Editing a nanobody against an archaeal SCP2 domain

The target, an SCP2 domain-containing protein from a Euryarchaeota archaeon, presents a largely helical surface where oily side chains lie among polar amides. The chemical problem is to cover the former without burying the latter unpaired. Nothing here is assayed: structures and binding effects alike come from a model.

Target: MGSIADLLDELCPEIEAQLKPNLHGIFGGVIRGYLPQAWAFKTETETVTLDVNTEGSVSLRSGGSPNPDVLVKGSFDALSAALSIRNPTNVPAGSIKATPLTSKGNMAFQFLRNRFGL

Starting nanobody: QVQLQESGGGLVQAGGSLRLSCAASGTLGGNSVMGWYRQAPGKEREFVATIARDGGANYADSVKGRFTISRDNAKNTVYLQMNSLKPEDTAVYYCAVLVPGPEKGKFFDIYWGQGTQVTVSS

Predicted structure:
Amino acid sequence: MGSIADLLDELCPEIEAQLKPNLHGIFGGVIRGYLPQAWAFKTETETVTLDVNTEGSVSLRSGGSPNPDVLVKGSFDALSAALSIRNPTNVPAGSIKATPLTSKGNMAFQFLRNRFGL
Amino acid sequence: QVQLQESGGGLVQAGGSLRLSCAASGTLGGNSVMGWYRQAPGKEREFVATIARDGGANYADSVKGRFTISRDNAKNTVYLQMNSLKPEDTAVYYCAVLVPGPEKGKFFDIYWGQGTQVTVSS
């Protein structure tokens, strides 16, 4: 049984691959306006923060952020299903609660919903 | 899916003006950003201007003060007013739109138009 950190670590290169080329494209200035981002993922036993810096690099840190842009709460099983299975029909209703906490987080949340099945 | 149709290109003498239009099919979301880029033969594509749904606009330094981007949200149409045109502005101008990714596995999608030729003669 892995941790949420392991699942999120598998996603870091995918997120970077979608962000970094577009930071140099026609909409790069727009995308940079949503950065940096800090998304805290919280289960029963751990909190892992996914950070995206202004260059589109993605990293993880153990524990919470004092000022996350988005907070995602759920059981390990629910978050594991959402992060590993990109079909939202596999996630029970109400089992994951995603809360944008900043205006940047709220603006970016639409992009997060589809990728994570929220 | 979004389809984009540019119009308004053509031949104009230096110092002249042109107005480009780009209409998007379908409904654009609240975070959509529309924009223009251009590419001259043998050169890399160049950012020209973007405009957010709320009217916030950004311009490349090379066009600032000469070009004005605007959008009509009711018509899902973006415009580029190009004044004081120079031979260096000669290029194919492409419309583009950035939307939140409606498909699984994407954070956003970018749709591109077919392009419209602008030729500025000296």
């Amino acid at each position: 049984m892995g941790s949420i950190a392991d699942l999120l670590d598998e996603l870091c290169p995918e997120i970077e691959a979608q962000l970094k080329p577009n930071l140099h494209g026609i909409f790069g200035g727009v995308i940079r306006g949503y950065l940096p981002q800090a998304w805290a993922f919280k289960t029963e036993t751990e909190t892992v923060t996914l950070d995206v810096n202004t260059e589109g690099s993605v990293s993880l840190r153990s524990g919470g952020s004092p000022n996350p842009d988005v907070l995602v709460k759920g059981s390990f099983d629910a978050l594991s299903a959402a992060l590993s299975i990109r079909n939202p029909t596999n996630v029970p209703a109400g089992s994951i609660k995603a809360t944008p906490l900043t205006s940047k987080g709220n603006m970016a949340f639409q992009f997060l919903r589809n990728r994570f099945g929220l | 899916q979004v389809q984009l149709q540019e119009s308004g290109g053509g031949l104009v003498q230096a110092g002249g003006s042109l107005r480009l239009s780009c209409a998007a099919s379908g409904t654009l979301g609240g975070n959509s950003v529309m924009g223009w880029y251009r590419q001259a033969p043998g050169k890399e594509r160049e950012f020209v201007a973007t405009i957010a749904r709320d009217g916030g606009a950004n311009y490349a330094d090379s066009v600032k003060g000469r070009f004005t981007i605007s959008r009509d949200n009711a018509k899902n149409t973006v415009y580029l007013q190009m004044n004081s045109l120079k031979p260096e502005d000669t290029a194919v101008y492409y419309c583009a739109v950035l939307v939140p990714g409606p498909e699984k596995g994407k954070f956003f999608d970018i749709y591109w138009g077919q392009g419209t030729q602008v030729t500025v003669s000296s």

Numbering is sequential along each chain, not by an antibody scheme. Every edit is in the binder and is compared with the current lead, initially the starting design.

Step 1. Leucine 98 to aspartate alters a CDR3 residue resting on target Phe27. The edit leaves the binder's predicted hold much looser, and is dropped. No reliable pose emerges; burying a charge against an aromatic ring is probably costly.

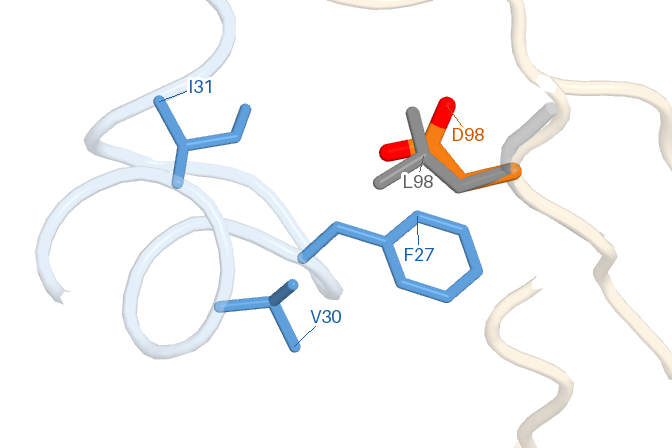
Leucine 98 to aspartate, overlaid on the earlier pose near target Phe27, Val30 and Ile31, with the old side chain gray, the new orange and target residues blue. Throughout, dashed lines are the polar contacts of just the one model drawn; the description keeps to bonds found in a majority of the models.

Step 2. Phenylalanine 107 to arginine replaces a CDR3 ring touching target Ile15, Gln18 and Arg115, at a position whose backbone hydrogen-bonds to Gln18. Should this be adopted, the model expects the target to be held far more weakly, so the lead stands. The pose is uncertain, but this partly oily patch plausibly rejects a charge.

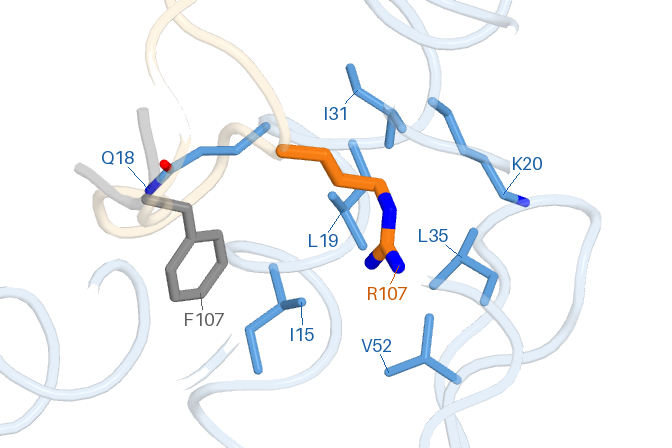
Phenylalanine 107 to arginine, overlaid on the earlier pose near target Ile15, Gln18 and Leu19.

Step 3. Phenylalanine 108 to isoleucine shrinks the CDR3 residue against target Asn22, Ile31 and Phe111. Bearing this substitution, the binder is predicted to bind less strongly, and it is discarded. Ile108 meets target Phe27 and Ile31, the pose shifts, and binder Gly105 loses its backbone hydrogen bond to target Gln18. The ring may help seat the loop.

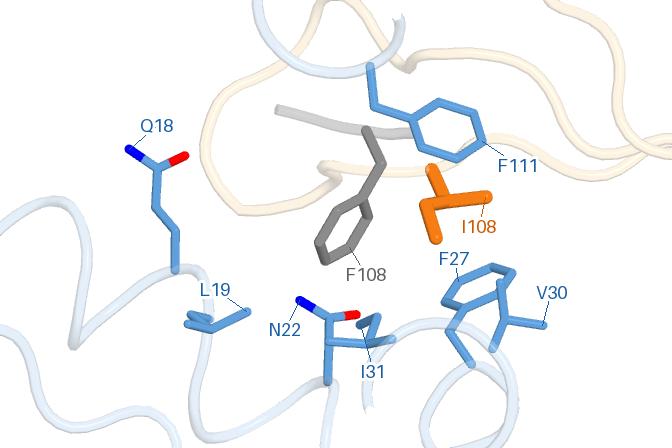
Phenylalanine 108 to isoleucine, with target Asn22, Phe27, Ile31 and Phe111.

Step 4. Lysine 106 to asparagine accompanies phenylalanine 107 to tryptophan. The lysine only grazes target Gln18 and Arg115; the phenylalanine lies against both and Ile15. Basically, the pair pushes predicted binding nowhere, and neither is kept. Asn106 stays marginal, while Trp107 reaches target Leu19 and Trp39. There seems to be room for a larger ring, without evident benefit.

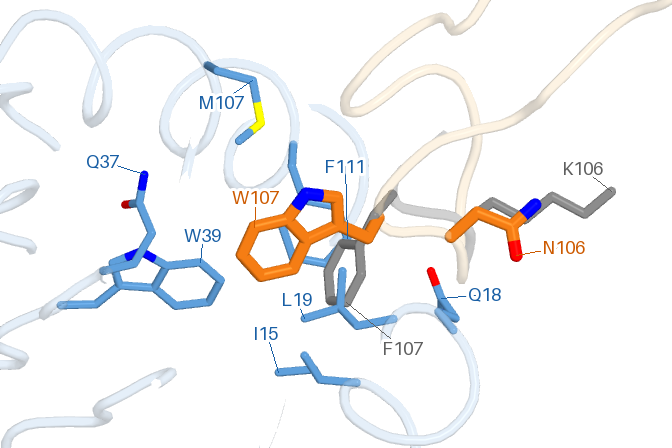
Lysine 106 to asparagine and phenylalanine 107 to tryptophan, with target Gln18, Leu19 and Trp39.

Step 5. Asparagine 31 to lysine, in CDR1, comes with isoleucine 110 to phenylalanine, in CDR3. The asparagine hydrogen-bonds to the backbone of target Met107; the isoleucine touches target Phe27. Under these edits, predicted affinity moves downward, and both are dropped. Without a trustworthy pose, a lost hydrogen bond and crowding remain equally possible causes.

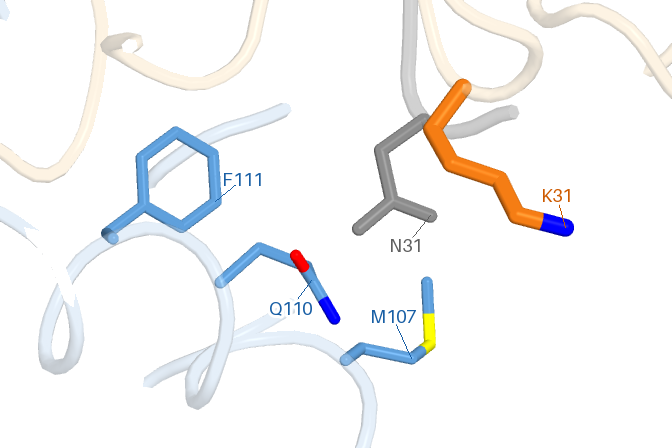
Asparagine 31 to lysine, overlaid on the earlier pose near target Met107, Gln110 and Phe111.

Step 6. Lysine 104 to proline joins phenylalanine 107 to leucine, both in CDR3. The lysine hydrogen-bonds to target Asn87 and the Arg86 backbone and touches Pro88; the ring sits by target Ile15, Gln18 and Arg115. Together they leave the modelled hold tighter, giving a new lead. Pro104 gives up those hydrogen bonds, while Leu107 keeps its backbone bond to target Gln18 and meets Leu19 and Phe111. Better nonpolar fit or a stiffer loop could be responsible; the edits cannot be separated.

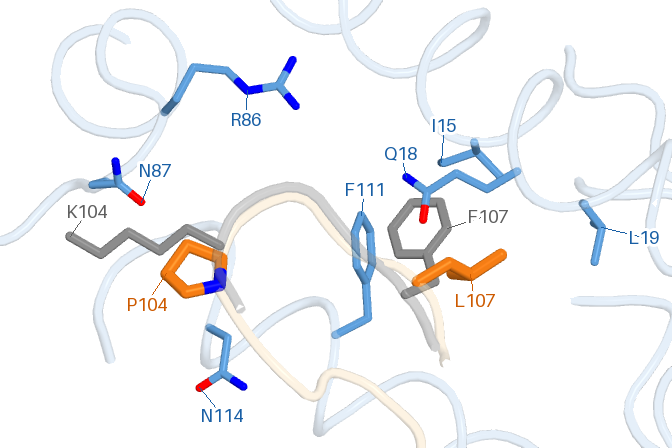
Lysine 104 to proline and phenylalanine 107 to leucine, with target Gln18, Leu19, Arg86 and Phe111.

Step 7. Proline 100 to isoleucine changes a CDR3 residue touching target Met107 and Gln110. Should it be adopted, the target is expected to be held more tightly, and it enters the lead. Ile100 lies against target Tyr34 and Met107, and binder Leu107 now reaches target Trp39. The branched side chain probably fills this nonpolar spot better.

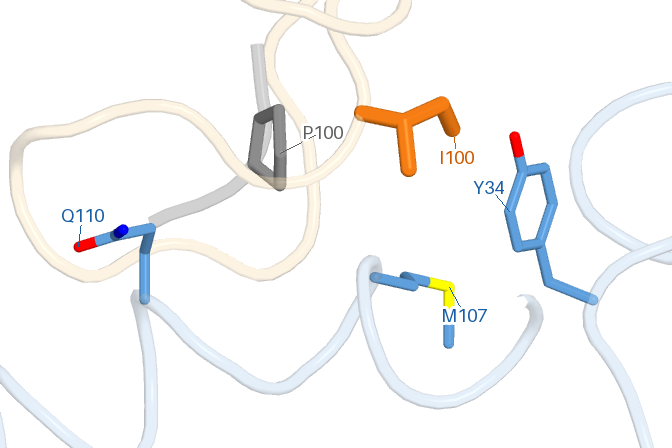
Proline 100 to isoleucine, with target Tyr34, Met107 and Gln110.

Step 8. Leucine 98 to tyrosine enlarges a residue now touching target Phe27, Val30 and Ile31. Bearing it, the binder is predicted to bind far less strongly, so leucine stays. Tyr98 loses contact with target Phe27, as do binder Val33 and Thr50. Taken with the aspartate result, this suggests a snug site suited to a moderate, nonpolar side chain.

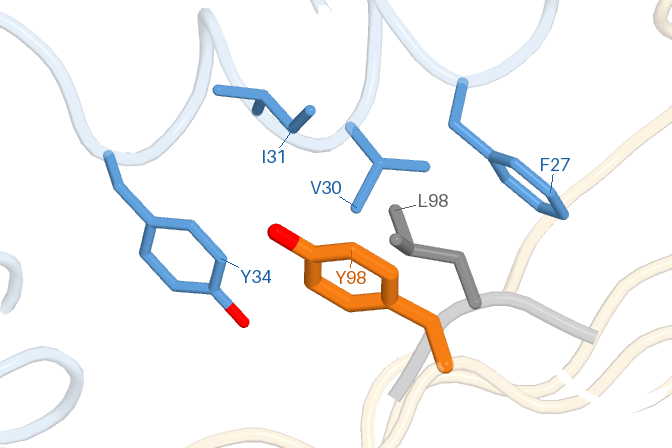
Leucine 98 to tyrosine, with target Phe27, Val30, Ile31 and Tyr34.

Step 9. Threonine 50 to isoleucine, glutamate 103 to serine and lysine 106 to arginine arrive together. The CDR2 threonine touches target Phe27; in CDR3, the glutamate has no stable partner and the lysine skims target Gln18, Met107 and Phe111. Basically, the trio pushes predicted binding upward, and all are carried forward. Ile50 offers target Phe27 a purely hydrocarbon surface, Ser103 brushes target Gln110, and Arg106 settles against target Gln18. Any of these might contribute.

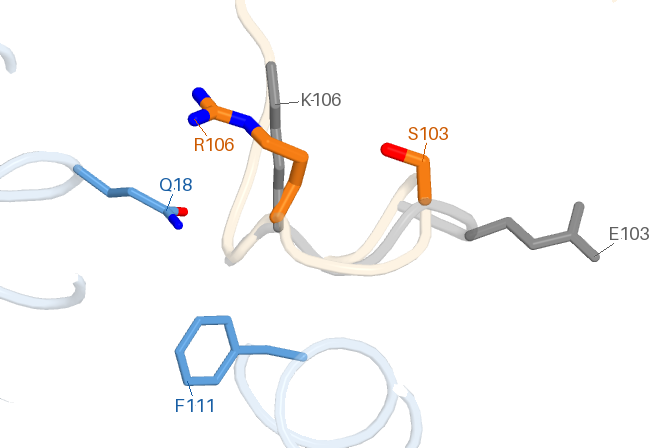
Glutamate 103 to serine and lysine 106 to arginine, with target Gln18 and Phe111.

Step 10. Glycine 56 to arginine adds a side chain at a CDR2 position without lasting target contact. Under this edit, computed affinity scarcely moves, and the lead stands. Arg56 finds no partner either, presumably remaining in solvent.

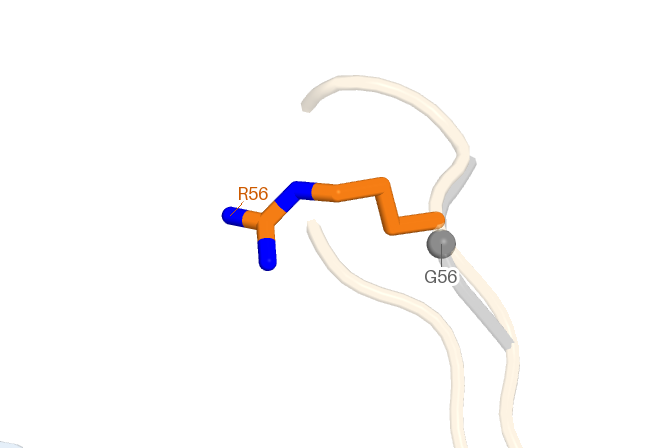
Glycine 56 to arginine, with no target residue near enough to draw.

Step 11. Phenylalanine 108 to tryptophan expands the ring against target Gln18, Leu19, Asn22 and Ile31. It leaves the predicted hold much looser, and is rejected. Trp108 adds target Met107, but binder Leu98 parts from target Val30 and Ile31, and binder Asn31 loses a hydrogen bond to target Tyr34. With isoleucine also weaker in the model, phenylalanine appears to have the size and shape that fit.

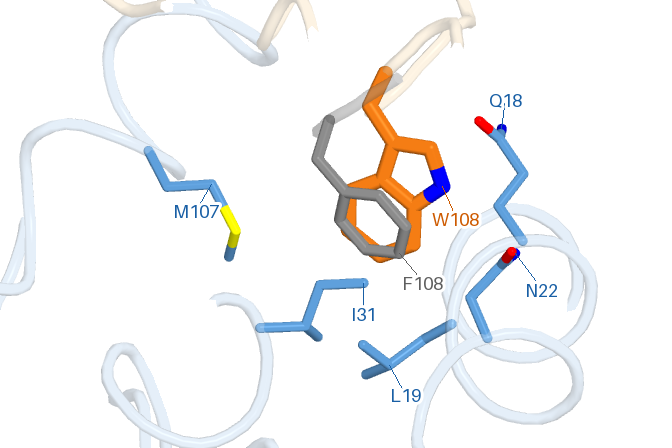
Phenylalanine 108 to tryptophan, with target Leu19, Asn22, Ile31 and Met107.

Step 12. Valine 97 to leucine lengthens a CDR3 residue that just brushes target Phe27. Should it be adopted, the model has the target held about equally tightly, so valine stays. Leu97 is just as peripheral, which likely explains the indifference.

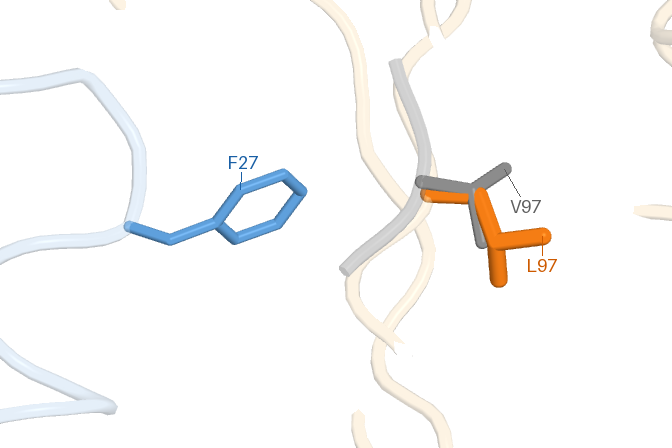
Valine 97 to leucine, with target Phe27.

Step 13. Isoleucine 100 to leucine moves the branch point of the side chain against target Tyr34 and Met107. Bearing this isomer, the binder is predicted to bind far less strongly, and isoleucine is retained. Leu100 keeps both partners, yet binder Asn31, Ile50 and Leu98 lose contacts with target Tyr34, Phe27 and Val30, respectively. Branching near the backbone may help position the loop.

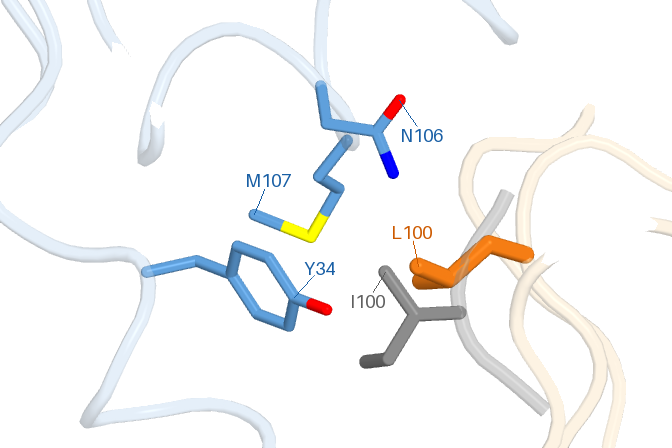
Isoleucine 100 to leucine, with target Tyr34, Asn106 and Met107.

Step 14. Proline 102 to serine alters a CDR3 residue with no consistent target contact. Basically, this pushes modelled binding upward, and the variant becomes the current lead. Ser102 merely grazes target Gln110, so contacts do not explain the gain; the loop may be freer to settle.

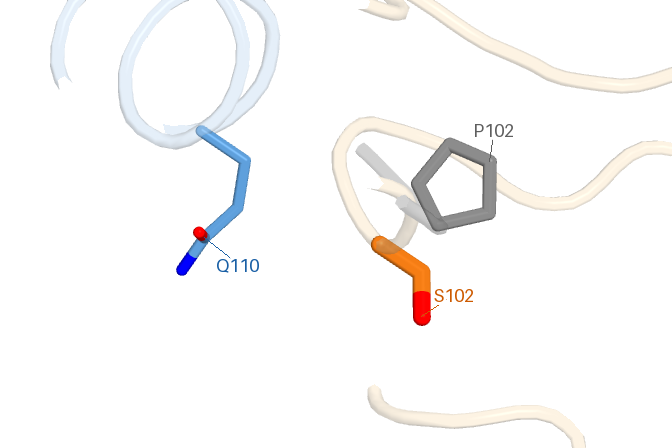
Proline 102 to serine, with target Gln110.

Step 15. Alanine 96 to leucine pairs with proline 104 to threonine, at CDR3 positions touching target Phe27 and Asn114, respectively. Under the pair, predicted affinity moves downward, and neither is kept. Leu96 adds target Ile26, but Thr104 makes no lasting contact and binder Gly105 loses its bond to target Gln18. Either added bulk or lost rigidity could be the cause.

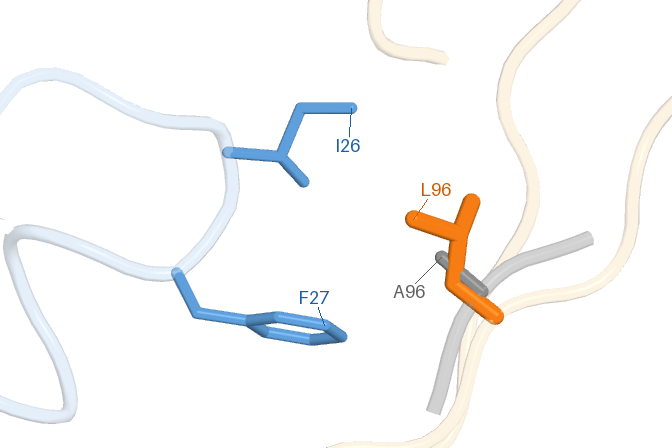
Alanine 96 to leucine, with target Ile26 and Phe27.

Step 16. Glycine 35 to lysine fills out a CDR1 position with only glancing contact to target Phe27. It leaves the predicted hold about as it was, and is not adopted. Lys35 touches target Phe27 and hydrogen-bonds to the Ile26 backbone, while binder Ile50 comes off that ring. Gain and loss may cancel.

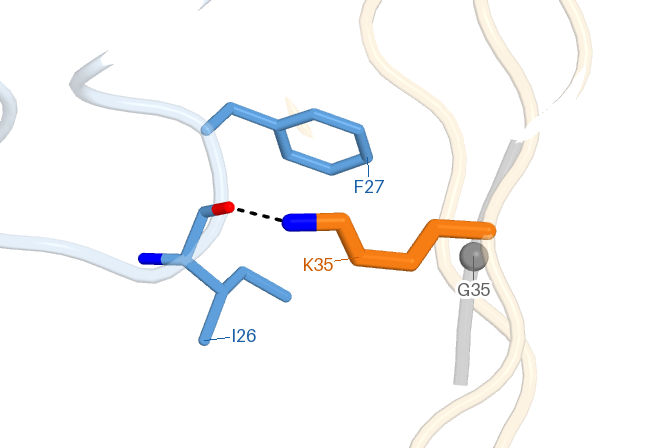
Glycine 35 to lysine, with target Ile26 and Phe27.

Step 17. Glycine 101 to threonine changes a CDR3 residue skimming target Asn106, Met107 and Gln110. Should it be adopted, the target is expected to be held more weakly, so glycine remains. Thr101 has no steady partner, and binder Asn31, Leu107 and Phe108 each lose contact. The loop may need glycine's backbone freedom here.

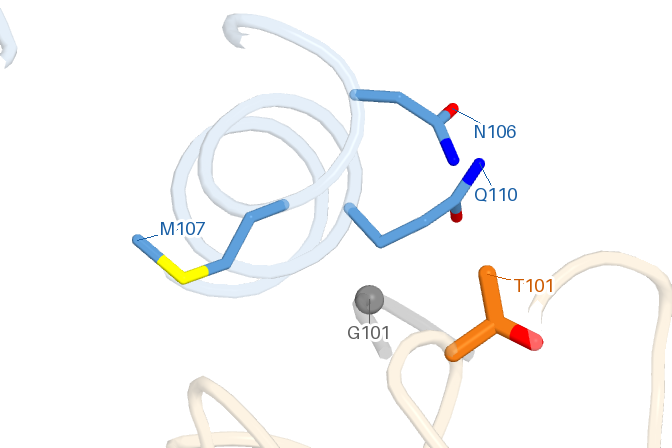
Glycine 101 to threonine, with target Asn106, Met107 and Gln110.

The best design is the lead from step 14, carrying the edits of steps 6, 7, 9 and 14. Its interface is confidently modelled, and it is predicted to bind far better than the start.

Final nanobody: QVQLQESGGGLVQAGGSLRLSCAASGTLGGNSVMGWYRQAPGKEREFVAIIARDGGANYADSVKGRFTISRDNAKNTVYLQMNSLKPEDTAVYYCAVLVIGSSPGRLFDIYWGQGTQVTVSS

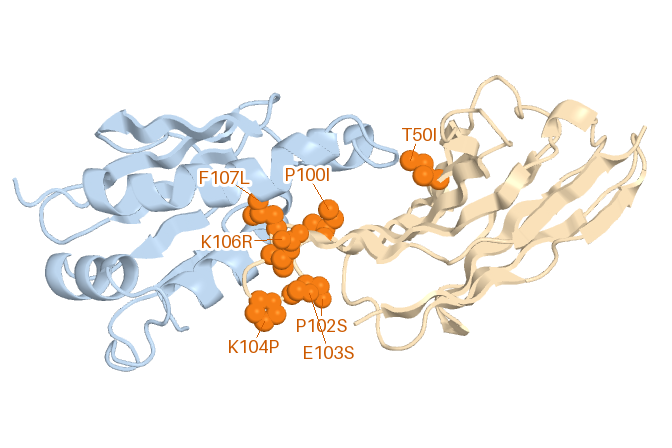
The final complex, target pale blue and binder pale orange, with side chains that differ from the start as orange spheres.

The predictions favor closely fitted nonpolar cover. Target Phe27, Val30 and Ile31 take binder Leu98, with binder Val33, Ile50, Ala96 and Ile110 also around Phe27, and framework Tyr37 and Trp112 on target Ile26. Target Tyr34 and Met107 prefer isoleucine at binder position 100. The patch around target Leu19 takes phenylalanine at binder 108 and a hydrophobic residue at 107, leucine in the best design. Hydrogen bonds link the binder backbone at 105 and 107 to target Gln18, and binder Asn31 to target Tyr34. Within CDR3, the model favors glycine at 101 and serine at 102. It disfavors the charges tried at binder 98 and 107, larger rings at 98 and 108, isoleucine at 108 and even leucine at 100: hydrophobicity helps only when the shape fits.